The target is FRAS1-related extracellular matrix protein 1, from Percomorphaceae.

Target sequence: MWNTEDCREQKPFICYEDHVILINESRTWEEALYYCRHHHHDLVTITNLDDQRWVQEKTKNATTPFVWTGLRYTCTLGFWFWVSDEVVRYKNWASPEQVNECDMSGAMETGGEHKWVKINDEKKFNFFCSK

Starting nanobody, numbered sequentially along the chain: EVQLVESGGGLVQAGGSLRLSCAASGSISSIDFMGWYRQAPGKQRVVVASILSDGYILYSNSVKGRFTISRDNAKNTVYLQMNSLKPEDTAVYYCWLYDEDNVQYWGQGTQVTVSS

Modelled complex:
């Protein structure tokens, strides 16, 4: 009998210790991306409600009103994507996702319903890295 | 140099109200984000409320429904109307802003004390 929450059942050699780490330094989105790629893997990707719940719990330790995620807008093709190359299927936007500017990235609110907000990528916030 | 000046703090009984104001002065081009943090003794600063240039507002869960943030762009001023105050709201309240050049400024803080 498989126990709760310890290892993924489809792949018995893989444990569910998918770690998201909050970095309590304030950086632009691009600086945060390079930090994550240098020290960890990437800015966080959120593909489902379970991911959202894990990540949003970490916002209680943030010192900025928003926290950067791996969400990026491509002005050339006109859509949002995760920098990890995952498709944006699960969505948690605070407002319609249409943007009027090209230099936009997605951040998560540190309070309320922890929605995603489109913000100019030069703002300095804390950020989430995936491990 | 930009200066932020908070006002409106003080002592108030639980259930009471206060209105904080924060005016930005100096060589400031255009204000993008504005907001309020608070810091209780021995604790980290935490977000209270923020308001973006397009009018989007974020409240912390502890103040949602009780506090109202607003801004007056002509006066470069942000306000925090605090209603139904609780002793847990006792803190130094700091205003902050980002300008359109992404430079962040902080105020000196104003003490809010809520007595039982």
């Amino acid at each position: 009998m498989w126990n709760t929450e310890d290892c993924r059942e489809q792949k018995p050699f893989i444990c569910y210790e998918d770690h998201v780490i909050l970095i309590n330094e304030s950086r632009t989105w691009e600086e945060a991306l390079y930090y994550c790629r240098h020290h960890h893997h990437d800015l966080v990707t959120i593909t489902n409600l379970d991911d959202q719940r894990w990540v949003q719990e970490k916002t209680k330790n943030a010192t900025t009103p928003f926290v950067w995620t791996g969400l990026r807008y491509t002005c050339t093709l006109g859509f949002w994507f995760w920098v990890s190359d995952e498709v944006v299927r699960y969505k948690n936007w605070a407002s319609p996702e249409q943007v009027n500017e090209c230099d936009m990235s997605g951040a998560m609110e540190t309070g309320g319903e922890h929605k995603w907000v489109k913000i100019n990528d030069e703002k300095k916030f804390n950020f989430f890295c995936s491990k | 140099e930009v200066q932020l000046v908070e006002s409106g703090g003080g002592l108030v009984q639980a259930g009471g109200s206060l209105r904080l104001s924060c005016a930005a002065s100096g060589s400031i081009s255009s204000i993008d984000f504005m907001g309020w943090y608070r810091q209780a003794p021995g604790k980290q600063r935490v977000v209270v409320a923020s308001i973006l240039s397009d009018g989007y507002i974020l409240y912390s869960n502890s103040v949602k429904g009780r506090f109202t943030i607003s801004r007056d762009n002509a006066k470069n001023t942000v306000y925090l109307q605090m209603n139904s105050l609780k002793p847990e709201d006792t803190a130094v309240y700091y205003c902050w802003l980002y300008d359109e050049d992404n430079v962040q400024y902080w105020g000196q803080g104003t003490q809010v004390t809520v007595s039982s």

Every structure and binding outcome here is a computed prediction, not a measurement.

What do the binder changes Y56W, L58D and Y59W in CDR2, plus D99E in CDR3, do?

Result: Together they are expected to hurt. In the starting design, Y56 hydrogen bonds to the target's E109, and L58 rests against its P65, F66, E109 and G111. The variant has no reliable pose. An aspartate beside the acidic E109 may be repelled, but no single change can be blamed.

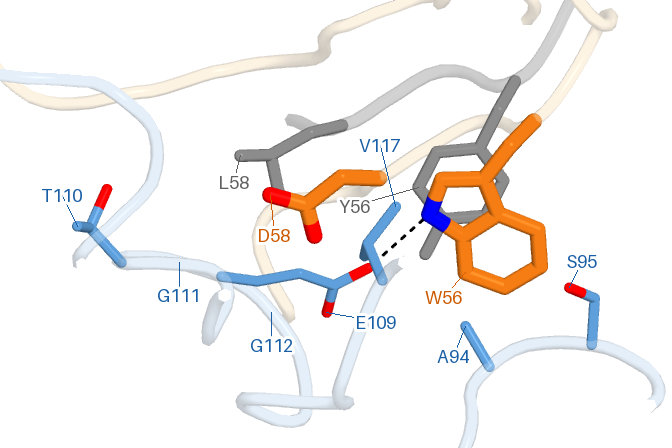
Y56W and L58D near target A94, E109 and G111, with old side chains in gray, new ones in orange and target residues in blue. Throughout, dashed lines are the polar contacts of just the one model drawn; the description keeps to bonds found in a majority of the models.

What about D32V in CDR1?

Result: This is expected to hurt. D32 forms a salt bridge with the target's K123. Valine has no charge to offer, which may explain why the binder's placement becomes uncertain.

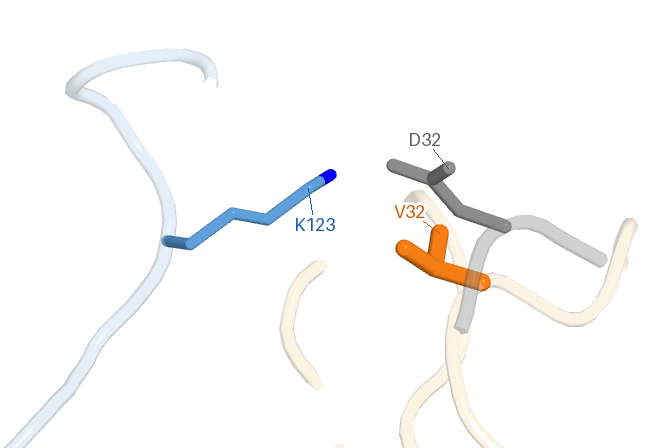
D32V beside target K123.

How does V103N in CDR3 fare?

Result: It is expected to help, and gives the best design so far. Neither side chain keeps a steady hold on the target, but the neighboring binder residue N102 gains a hydrogen bond to target N120. The benefit may therefore come indirectly, through the loop.

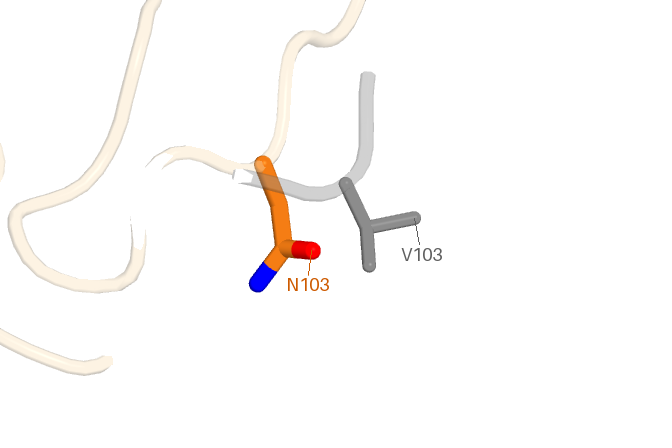
V103N, with no target residue close enough to draw.

With V103N in place, what does D32N do?

Result: It is expected to hurt badly. Asparagine is close to aspartate in shape but cannot make the salt bridge to target K123, and no dependable pose emerges. Alongside D32V, this suggests that the charge matters.

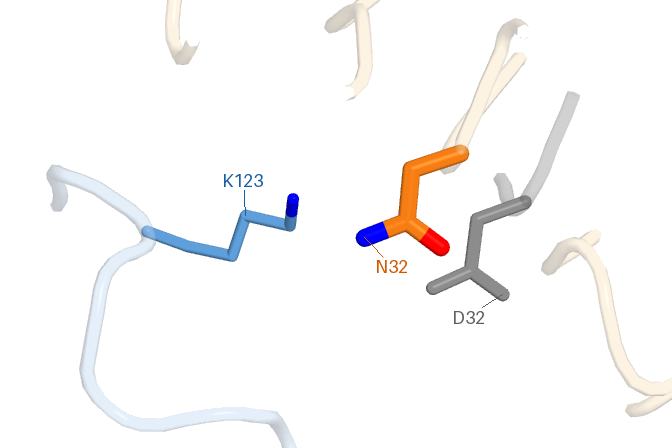
D32N beside target K123.

What happens with F33L in CDR1 and N102H in CDR3?

Result: The pair is expected to help greatly, and both carry forward. The smaller L33 still meets target F66 and K123, while trading I119 for F125. H102 preserves the hydrogen bonds to target N120 and K123, and now lies against N120 as well as E122. A ring that both bonds and packs may suit this polar patch, though the two changes cannot be credited separately.

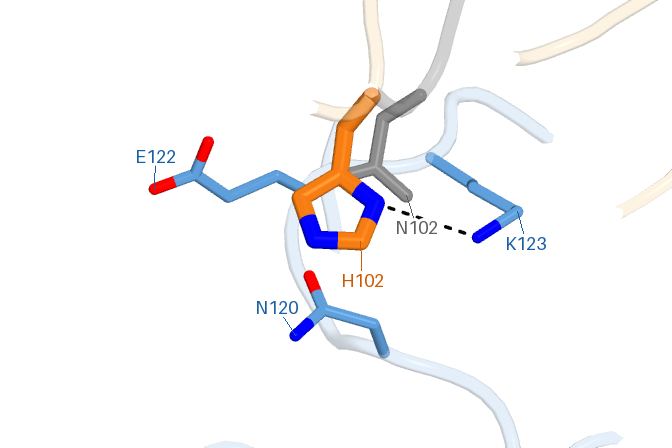
N102H among target N120, E122 and K123.

How about L52D, Y56F, L58I and Y59N, all in CDR2?

Result: This set is expected to hurt considerably. L52 and Y59 only graze the target, whereas Y56 hydrogen bonds to its E109 and L58 sits against its P65 and E109. The variant cannot be placed reliably, so the cause stays open.

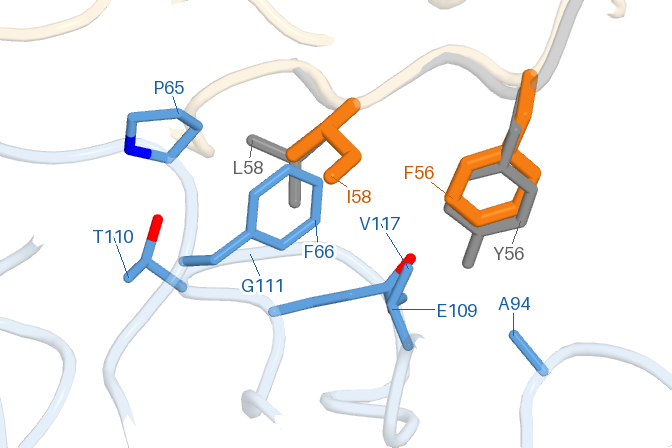
Y56F and L58I, laid onto the earlier pose, near target P65, F66, A94 and E109.

What does Y56F do alone?

Result: It is expected to hurt a great deal. Y56 touches target A94, E109 and V117, and phenylalanine removes only its hydroxyl. The pose becomes uncertain, suggesting that an aromatic ring here depends on the hydrogen bond to E109.

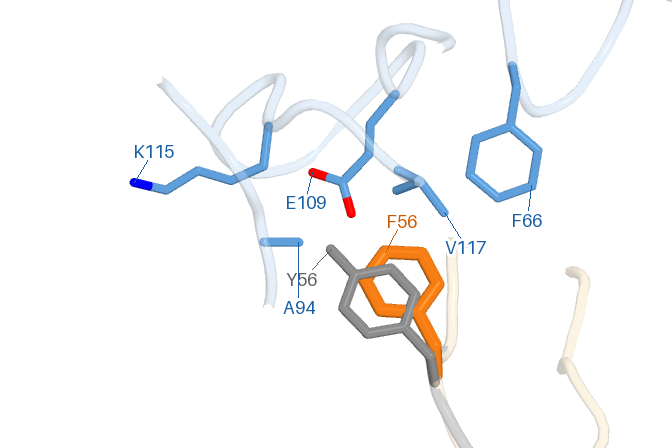
Y56F, laid onto the earlier pose, near target A94, E109 and V117.

What follows from L33I in CDR1 with D101L in CDR3?

Result: The two are expected to hurt substantially. L33 reaches target F66, K123 and F125, but I33 keeps only K123. L101 loses a faint contact with target E122, and the binder's framework residues V46 and V47 let go of target T63. Isoleucine branches nearer the backbone and may fit less well, although it is not tested alone.

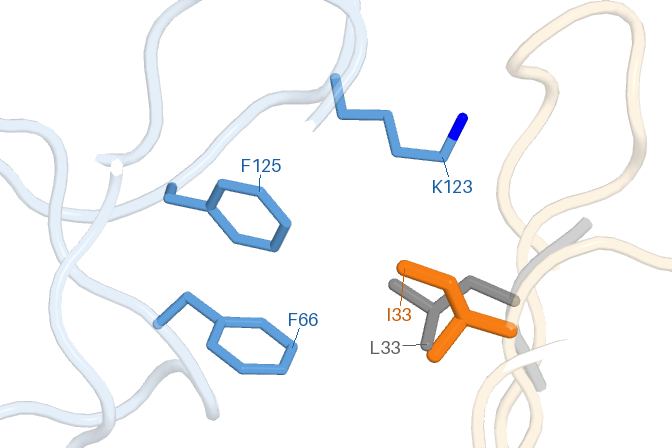
L33I near target F66, K123 and F125.

And a charge reversal in CDR3, E100K?

Result: It is expected to hurt severely. Neither residue contacts the target steadily, so direct contacts do not explain this. Elsewhere, the binder's H102 loses its hydrogen bond to target K123, and its V46 and V47 lose target T63. The new charge may disturb how the loop sits.

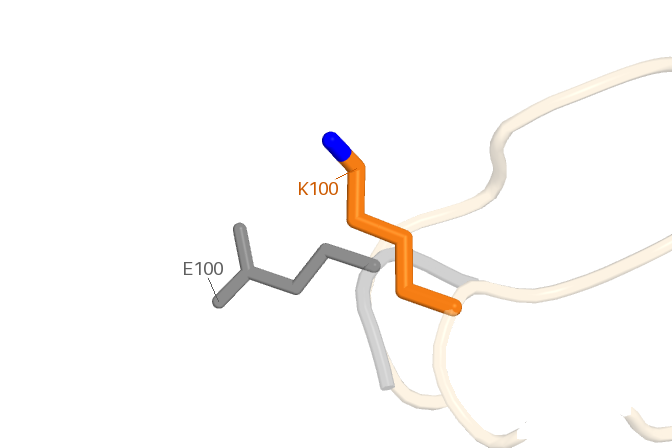
E100K, with no target residue close enough to draw.

What if L58Q in CDR2 comes with Y98S, D101H and H102R in CDR3?

Result: This design is expected to hurt binding badly. Y98 leans on target K123 and hydrogen bonds to the backbone of K124, a reach serine is unlikely to match. The interface residues L58 and H102 are replaced too, so the lack of a trustworthy pose has several possible causes.

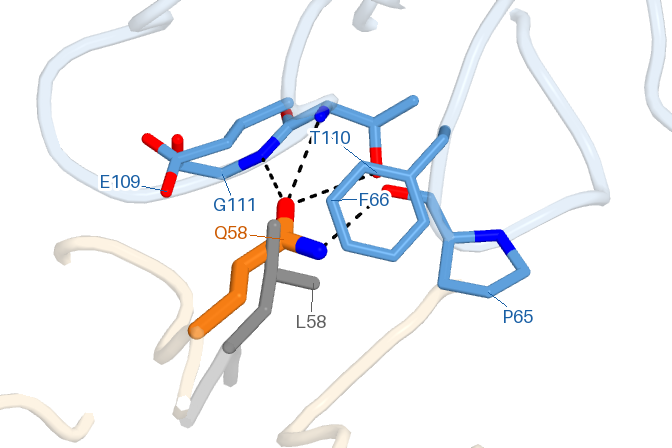
L58Q near target P65, F66 and E109.

How does Y56R in CDR2 turn out?

Result: It is expected to help a lot, and joins the best design so far. Arginine keeps contact with target A94, gives up V117, and replaces the hydrogen bond to E109 with a salt bridge. The binder's L52 also gains target F66. Pairing opposite charges plausibly drives the improvement.

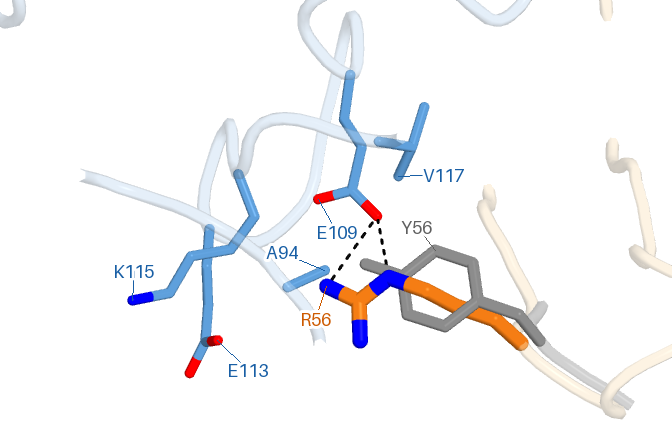
Y56R near target A94, E109 and V117.

What do M34A in CDR1, R56L and I57R in CDR2, and Q104P in CDR3 do together?

Result: They are expected to help, and all are kept. L56 gives up the salt bridge and settles against target A94 and S95, while the other three positions have no steady target contact before or after. The pose shifts: the binder's L33 moves from target F66 and F125 to I119, and its L52 gains target V117. Position 56 can evidently do without a bond to E109 in this setting, but which change brings the gain is unknown.

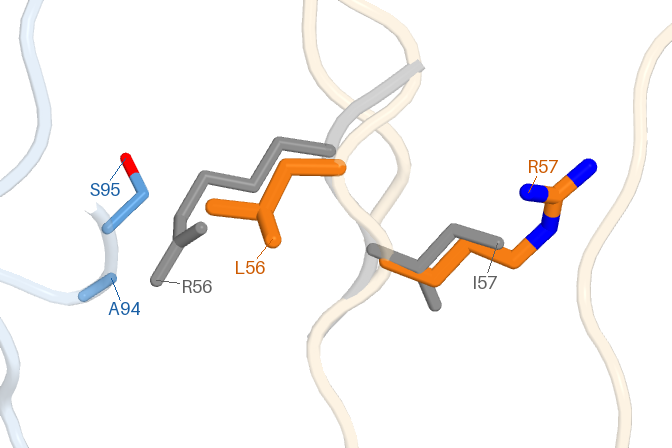
R56L and I57R near target A94 and S95, with the old binder laid onto the new pose.

What about L58Y in CDR2?

Result: This change is expected to hurt greatly. Tyrosine retains leucine's contacts with target A94 and E109 and adds V117, while the binder's L56 loses target S95. The larger ring may crowd the loop, but the contacts do not readily explain so large a setback.

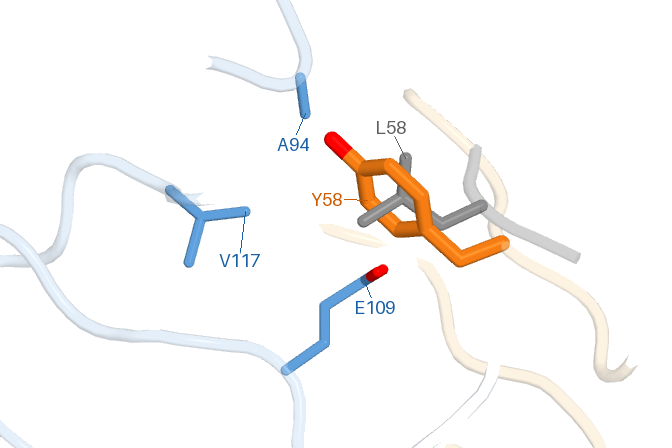
L58Y near target A94, E109 and V117.

How does L52K in CDR2 fare with W96Y, Y98H and D99K in CDR3?

Result: The combination is expected to hurt severely. L52, W96 and Y98 collectively cover the target's nonpolar P65, F66, V117 and F125. Charged or smaller replacements probably cover that surface poorly, and no convincing pose remains.

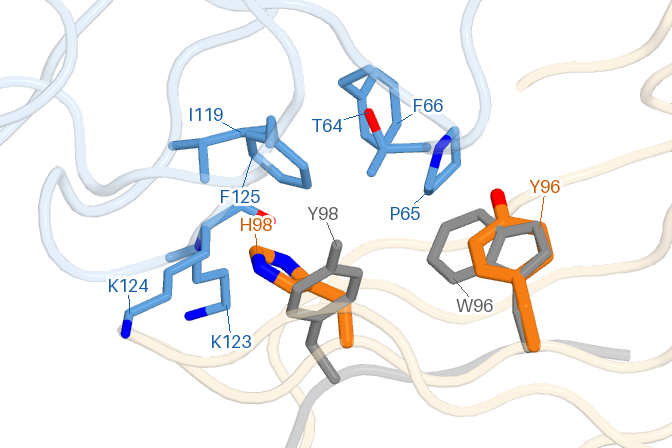
Y98H and W96Y, laid onto the earlier pose, near target P65, F66, K123 and F125.

What does D99Y in CDR3 do?

Result: It is expected to hurt. Both side chains merely brush target K123. The binder's H102 loses its contact with target N120 and its hydrogen bond to K123, bonding instead to the backbone of E122 and K124. That exchange may be unfavorable.

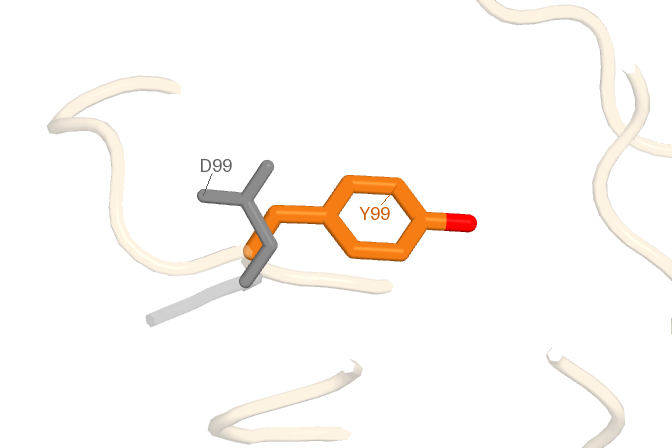
D99Y, with no target residue close enough to draw.

What comes of D32Y and L33V in CDR1 with Y98V and D99V in CDR3?

Result: These are expected to hurt considerably. The pose moves, and Y32 gains a hydrogen bond to the backbone of target N120 but lacks the salt bridge to K123. V33 meets only target F66, V98 keeps only target K123, and the binder's H102 loses contacts too. Any of these losses could contribute.

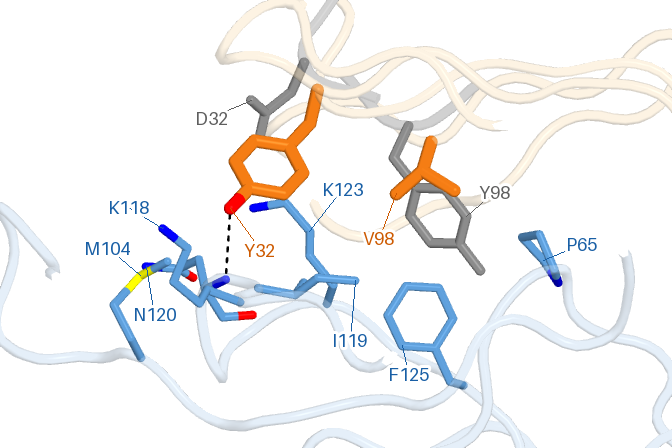
Y98V and D32Y near target P65, I119, N120, K123 and F125.

And Y98N on its own?

Result: It is expected to hurt badly. Asparagine stays against target K123 but loses P65, F125 and the hydrogen bond to the K124 backbone. Tyrosine seems to supply both the surface and the reach this site needs.

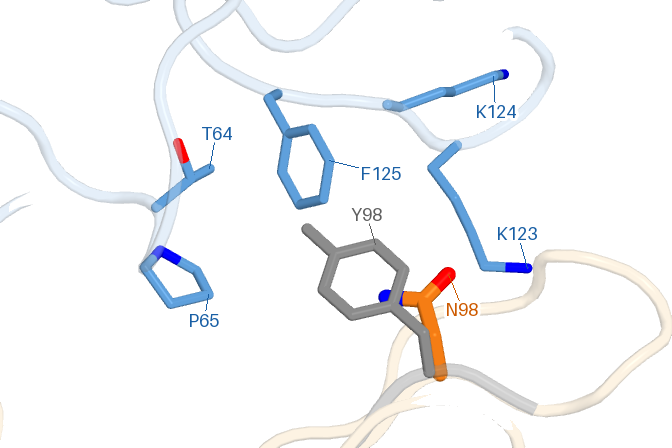
Y98N near target P65, K123, K124 and F125.

The best design overall carries F33L, M34A, Y56L, I57R, N102H, V103N and Q104P. It is predicted to be far better than the start, with a confidently modelled interface.

Final sequence: EVQLVESGGGLVQAGGSLRLSCAASGSISSIDLAGWYRQAPGKQRVVVASILSDGLRLYSNSVKGRFTISRDNAKNTVYLQMNSLKPEDTAVYYCWLYDEDHNPYWGQGTQVTVSS

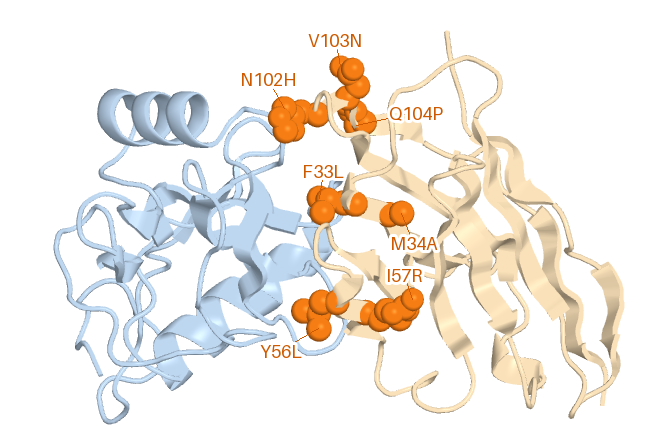
The final complex, with the target in pale blue, the binder in pale orange and side chains that differ from the start as orange spheres.

The predictions favor a binder that surrounds the target's K123: a negative charge at position 32, leucine at 33, tyrosine at 98 reaching the target's K124 backbone, and histidine at 102. The evidence is clearest for D32 and Y98, since L33 and H102 arrive only as a pair. Nearby, the binder's L52, W96, Y98 and W106 provide hydrophobic cover for target P65 and F66. Its framework adds polar contacts, from R45 to the backbone of target A62 and from K64 to target E113.

In CDR2, the predictions favor leucine at 58. Position 56 can be arginine paired with target E109 or, with its accompanying changes, leucine against target A94 and S95. The predictions argue against neutralizing D32, shrinking Y98, phenylalanine at 56 and tyrosine at 58 or 99. They also disfavor lysine at 100, even though that position has no steady contact with the target.